# Varying an antibody against a mycobacterial sigma-70 region 4 protein

Target, an RNA polymerase sigma-70 region 4 domain-containing protein from Mycobacteriaceae: MGRMRVAEAMAGLPEAHRAVLNRAYYLGWTTGKIAEDLGIAEVTVKSRLHDALHRLKLTLAATGCDTAPGT

Starting antibody Fv, with each chain numbered sequentially: VH: EVQLVQSGAEVKKPGESLKISCKGSGYTFTFFLVGWVRQMPGKGLEWMGYIFAYDSTIRYSEKFKVQVTISADKSISTAYLQWSSLKASDTAMYYCARYGGGGGDGDRMDVWGQGTLVTVSS VL: DIVMTQTPLSLSVTPGQPASISCRSSQSLLDDNGNNALHWYLQKPGQSPQLLIYEASNRASGVPDRFSGSGSGTDFTLKISRVEAEDVGVYYCMQNFHIPYTFGQGTKVEIK

The target site is mostly helical, with a loop from Gly28 to Thr30. It offers a hydrophobic patch around Tyr26, Leu27 and Trp29, plus charged Arg23, Lys33, Glu36 and Asp37. The heavy chain covers the patch and reaches Arg23 and Asp37, while the light chain hydrogen-bonds to Lys33 and Glu36.

All structures and outcomes here are computed predictions, not measurements. Each variant is built on and compared with the best design so far, called the template.

## Heavy-chain p.Gly103Phe and p.Asp107Asn

What happens when CDR-H3 gains a ring and loses a charge?

Result: Predicted affinity rises, and both changes enter the template.

Heavy-chain Gly103 only grazes target Gly28, whereas phenylalanine rests against target Arg3, Tyr25 and Tyr26. Heavy-chain Asn107 gives up the aspartate's hydrogen bond to target Trp29. The loop also trades its bonds to target Gly28 and Thr30 for backbone bonds to Tyr26 and Leu27. Aromatic packing plausibly helps, though neither change is tested alone.

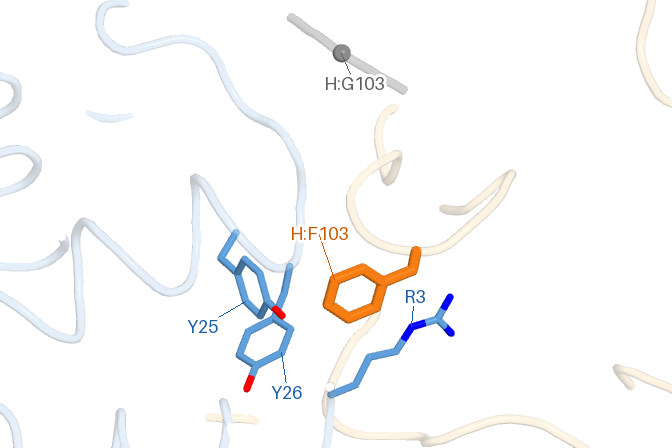
Heavy-chain p.Gly103Phe, with the old residue gray, the new orange, and target Arg3, Tyr25 and Tyr26 blue. Throughout, dashed lines are the polar contacts of just the one model drawn; the text goes by what most predictions agree on, which may be fewer bonds.

## Heavy-chain p.Arg59His and light-chain p.Tyr101Met

How do histidine in CDR-H2 and methionine in CDR-L3 fare?

Result: Computed binding holds about steady, and the template stays.

Histidine gives up arginine's salt bridge to target Asp37 but still hydrogen-bonds there, and it removes a positive charge beside target Arg23. Methionine loses tyrosine's hydrogen bond to target Lys33. Gains and losses may cancel.

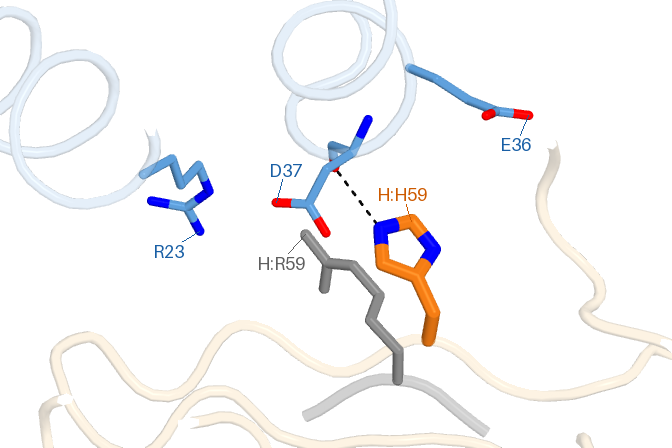
Heavy-chain p.Arg59His with target Arg23, Glu36 and Asp37.

## Heavy-chain p.Gly106Asp and light-chain p.Asn33Gln

What about an acid in CDR-H3 and a longer amide in CDR-L1?

Result: Predicted affinity falls sharply.

In the template, heavy-chain Gly106 bonds backbone to backbone with target Leu27, and light-chain Asn33 lies against target Thr30. Larger residues might crowd either spot, but the variant cannot be placed reliably enough to tell.

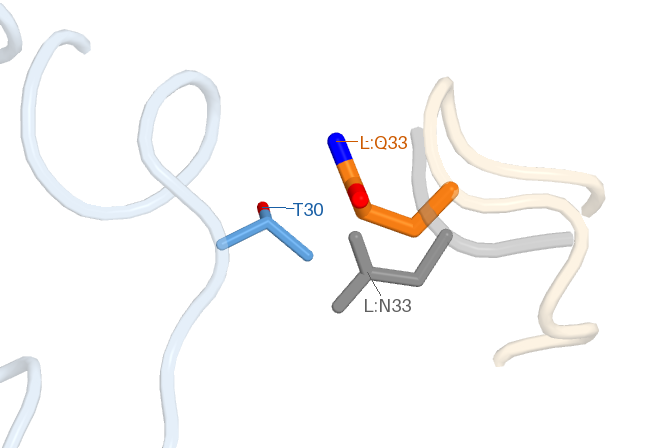
Light-chain p.Asn33Gln overlaid on the template's pose, with target Thr30.

## Light-chain p.Phe97His and p.His98Tyr

What follows from replacing neighboring rings in CDR-L3?

Result: Computed binding goes down steeply.

Light-chain His98 hydrogen-bonds to target Glu36, while tyrosine merely leans against it. Light-chain position 97 stays marginal with either ring. Leaving the carboxylate without this polar partner may explain the cost.

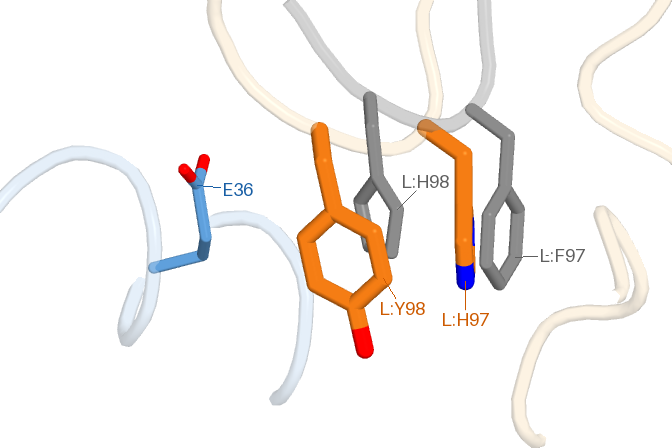
Light-chain p.Phe97His and p.His98Tyr with target Glu36.

## Heavy-chain p.Phe52Leu and p.Gly104Lys

What do leucine in CDR-H2 and lysine in CDR-H3 do?

Result: The pair is expected to reduce affinity greatly.

Heavy-chain Phe52 covers target Asn22, Tyr26 and Leu27, but leucine only skims the surface. Lysine adds contact with target Tyr25 and Gly28, yet heavy-chain Tyr54 and Phe103 both lose their packing against target Tyr26. The new contacts apparently cannot make up for the old.

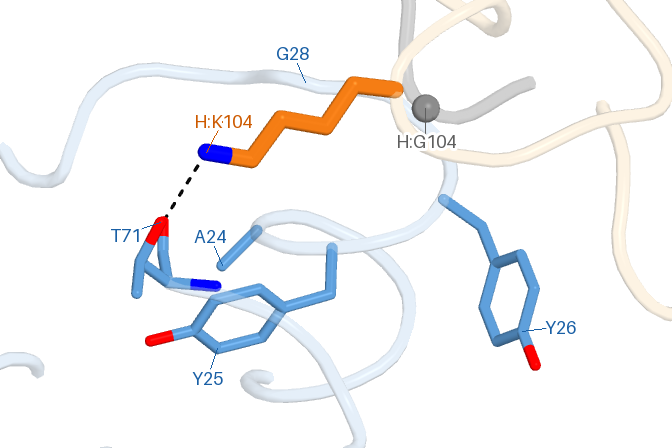
Heavy-chain p.Gly104Lys with target residues including Tyr25, Tyr26 and Gly28.

## Heavy-chain p.Thr57Glu and p.Arg59Lys

How does CDR-H2 respond to a new acid and a different base?

Result: Predicted affinity falls a long way.

The template's threonine hydrogen-bonds to target Arg23, and its arginine engages both the backbone and side chain of target Asp37. Glutamate and lysine look complementary in charge, so geometry may matter too. No dependable model of the complex is available to confirm this.

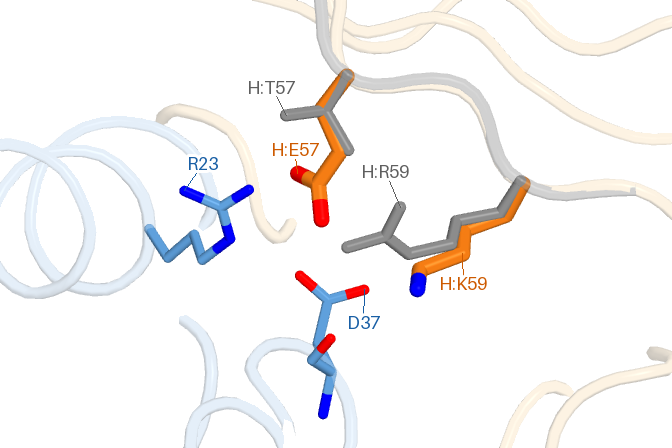
Heavy-chain p.Thr57Glu and p.Arg59Lys overlaid on the template's pose, with target Arg23 and Asp37.

## Heavy-chain p.Leu33Val and light-chain p.Asp31Ile

What comes of beta-branched residues in CDR-H1 and CDR-L1?

Result: Computed binding goes down substantially.

Heavy-chain Leu33 sits against target Leu27, and light-chain Asp31 against target Thr30. Valine may be too short, or isoleucine too nonpolar for its surroundings, but the variant's placement is uncertain.

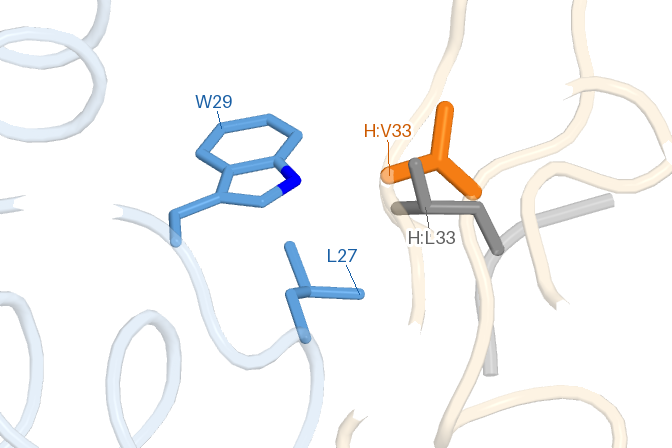
Heavy-chain p.Leu33Val with target Leu27 and Trp29.

## Heavy-chain p.Phe52Thr and p.Arg59His

How does the CDR-H2 histidine behave alongside a threonine?

Result: This combination is expected to reduce affinity.

Threonine loses phenylalanine's packing against target Asn22, Tyr26 and Leu27. Histidine keeps a bond to the backbone of target Asp37, without the salt bridge. Since histidine is tolerated in its earlier pairing, the missing ring is the likelier cause.

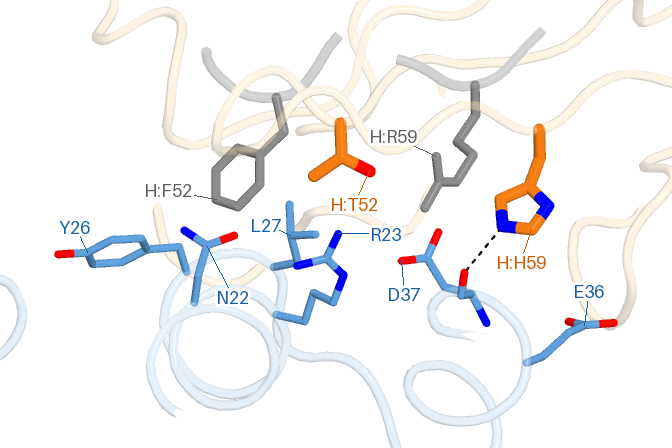
Heavy-chain p.Phe52Thr and p.Arg59His with target residues including Asn22, Tyr26, Leu27 and Asp37.

## Heavy-chain p.Tyr50Val and p.Phe52Ile

What if two CDR-H2 aromatics become aliphatic?

Result: Predicted affinity falls steeply.

In the template, heavy-chain Tyr50 meets target Trp29, while heavy-chain Phe52 covers target Asn22, Tyr26 and Leu27. Smaller side chains may not span this surface, although the variant yields no trustworthy arrangement to inspect.

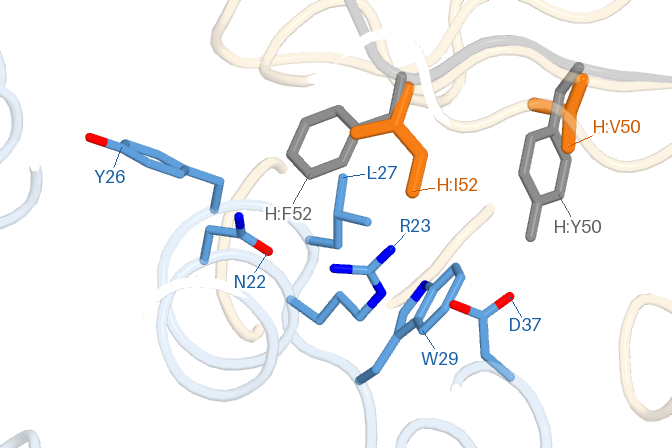
Heavy-chain p.Tyr50Val and p.Phe52Ile overlaid on the template's pose, with target residues including Asn22, Leu27 and Trp29.

## Heavy-chain p.Tyr50Ser and light-chain p.Asp32Met

Where do serine in CDR-H2 and methionine in CDR-L1 lead?

Result: Computed binding goes far down.

The changes remove the ring against target Trp29 and an aspartate that contacts target Thr30 and bonds to the Gly32 backbone. Any relief from removing an acid near target Glu42 seems insufficient. The new contacts cannot be modelled with confidence.

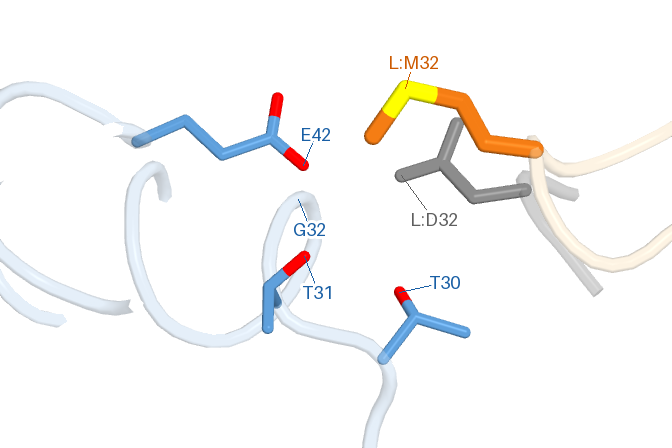
Light-chain p.Asp32Met overlaid on the template's pose, with target Thr30, Thr31, Gly32 and Glu42.

## Heavy-chain p.Phe103Tyr and p.Asn107Ile

What do an extra hydroxyl and an isoleucine do in CDR-H3?

Result: Predicted affinity falls.

Tyrosine gains a hydrogen bond to target Tyr25 but loses phenylalanine's packing against Tyr26. Isoleucine, like asparagine, hardly reaches the target. Heavy-chain Gly104 also loses its backbone bond to target Tyr26, suggesting that contact there outweighs the added bond.

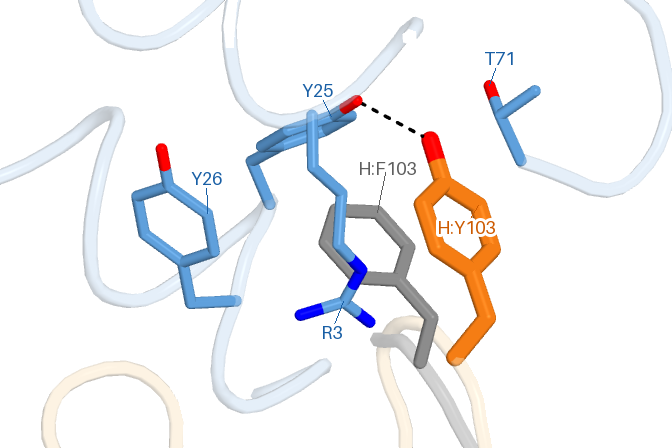
Heavy-chain p.Phe103Tyr with target Arg3, Tyr25, Tyr26 and Thr71.

## Heavy-chain p.Phe32Tyr and light-chain p.Phe97Lys

What if phenylalanines in CDR-H1 and CDR-L3 give way to more polar residues?

Result: Computed binding goes up, and both changes join the template.

Both rings at heavy-chain position 32 only brush target Leu27. Light-chain position 97 stays at the edge of target Glu36 and now also skims Lys33. Nearby, light-chain Asp32 gains a hydrogen bond to target Thr30 as light-chain Asp31 loses its packing there. Attraction between the new lysine and target Glu36 is possible, but these contacts do not clearly explain the gain.

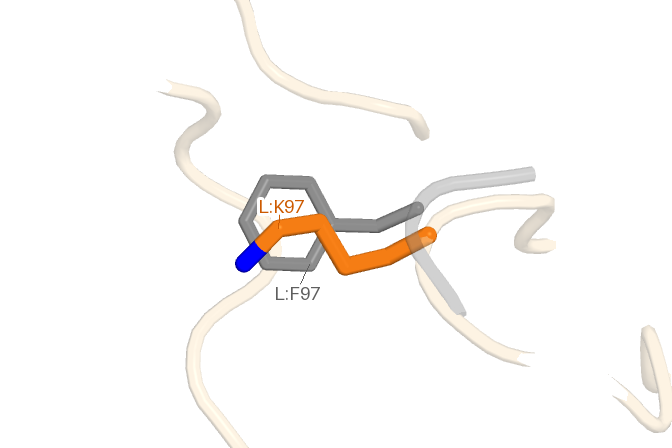
Light-chain p.Phe97Lys, with no target residue close enough to draw.

## Heavy-chain p.Tyr54Leu and light-chain p.Asp31Glu

How do leucine in CDR-H2 and a longer acid in CDR-L1 compare with the template?

Result: They are expected to enhance affinity, and both are carried forward.

Leucine keeps tyrosine's packing against target Asn22 and Tyr26, so that contact needs no ring. The acid shifts its faint contact from target Thr30 to Lys33, perhaps a favorable charge pairing. Yet heavy-chain Phe52 loses packing against target Tyr26, and light-chain Asp32 its bond to target Thr30, leaving the cause unclear.

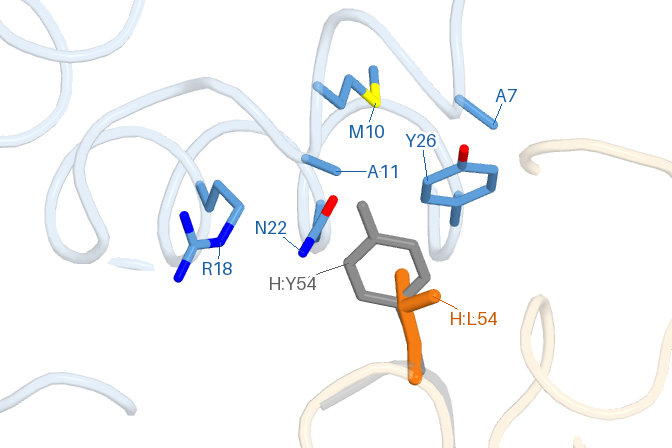
Heavy-chain p.Tyr54Leu with target residues including Arg18, Asn22 and Tyr26.

## Heavy-chain p.Phe52Tyr and light-chain p.Asn96Tyr

What happens with new tyrosines in CDR-H2 and CDR-L3?

Result: Computed binding goes down.

Heavy-chain Tyr52 keeps the packing against target Asn22 and Leu27, adding contact with Arg23 and a bond to the Asn22 backbone. Light-chain position 96 retains its backbone bond to target Lys33. The contacts do not account for the decline.

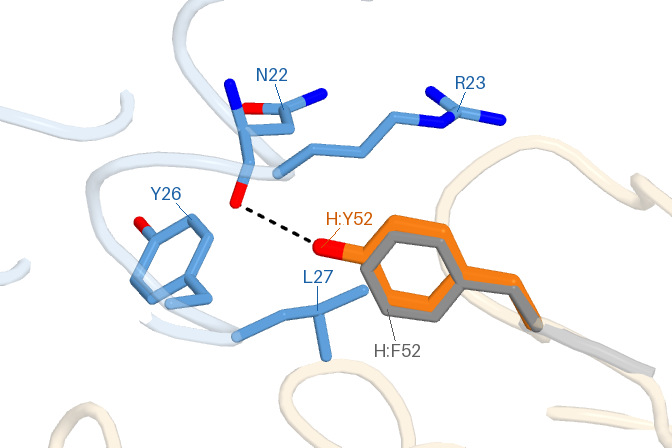
Heavy-chain p.Phe52Tyr with target Asn22, Arg23, Tyr26 and Leu27.

## Heavy-chain p.Gly104Leu and light-chain p.Asn33Ile

What does making CDR-H3 and CDR-L1 more hydrophobic do?

Result: Predicted affinity falls sharply.

Leucine presses against target Tyr25, which glycine only grazes, while isoleucine keeps asparagine's contact with target Thr30. As in the variant with heavy-chain Lys104, neighboring Phe103 loses its packing against target Tyr26. A bulky replacement for this glycine may disturb the loop.

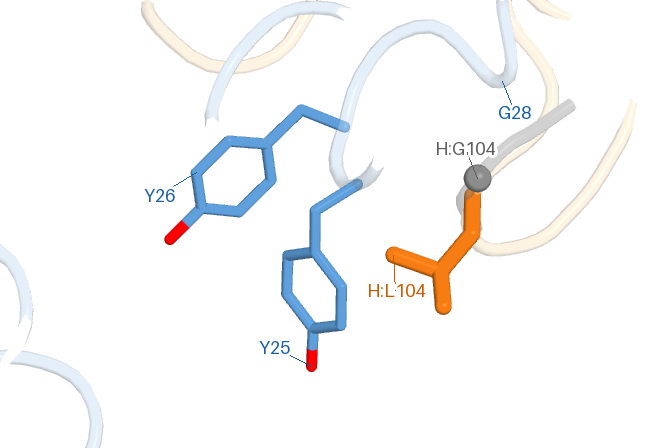
Heavy-chain p.Gly104Leu with target Tyr25, Tyr26 and Gly28.

## What this target wants

The best design carries heavy-chain p.Phe32Tyr, p.Tyr54Leu, p.Gly103Phe and p.Asp107Asn, with light-chain p.Asp31Glu and p.Phe97Lys. Its predicted affinity is far above the start's, and its interface is confidently modelled.

Its sequence: VH: EVQLVQSGAEVKKPGESLKISCKGSGYTFTFYLVGWVRQMPGKGLEWMGYIFALDSTIRYSEKFKVQVTISADKSISTAYLQWSSLKASDTAMYYCARYGGGFGDGNRMDVWGQGTLVTVSS VL: DIVMTQTPLSLSVTPGQPASISCRSSQSLLEDNGNNALHWYLQKPGQSPQLLIYEASNRASGVPDRFSGSGSGTDFTLKISRVEAEDVGVYYCMQNKHIPYTFGQGTKVEIK

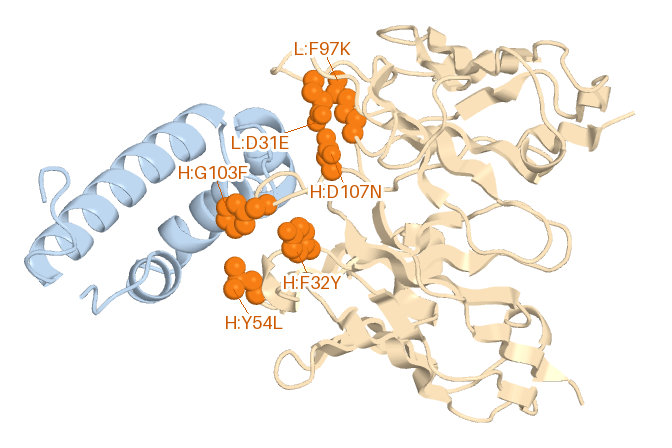
The whole complex, with the target pale blue, the antibody pale orange, and side chains differing from the start as orange spheres.

Because every variant pairs two changes, preferences at single positions are inferences. The predictions favor hydrophobic cover over target Tyr25, Tyr26, Leu27 and Trp29, supplied by heavy-chain Phe31, Leu33, Tyr50, Phe52, Leu54 and Phe103. Heavy-chain Gly104 and Gly106 probably let CDR-H3 lie close.

Around that patch, they favor polar partners: heavy-chain Asp55 and Thr57 for target Arg23, heavy-chain Arg59 for target Asp37, and light-chain His98 for target Glu36. Light-chain Asp32 and Asn33 meet target Thr30. Light-chain Asn96, through its backbone, and Tyr101 bond to target Lys33, though that tyrosine and heavy-chain Arg59 can become methionine and histidine together with little computed effect.

The predictions argue against replacing heavy-chain Phe52, shrinking heavy-chain Tyr50 or Leu33, or enlarging heavy-chain Gly104 or Gly106. They also caution against assuming that an extra hydrogen bond or a matching charge will improve a design.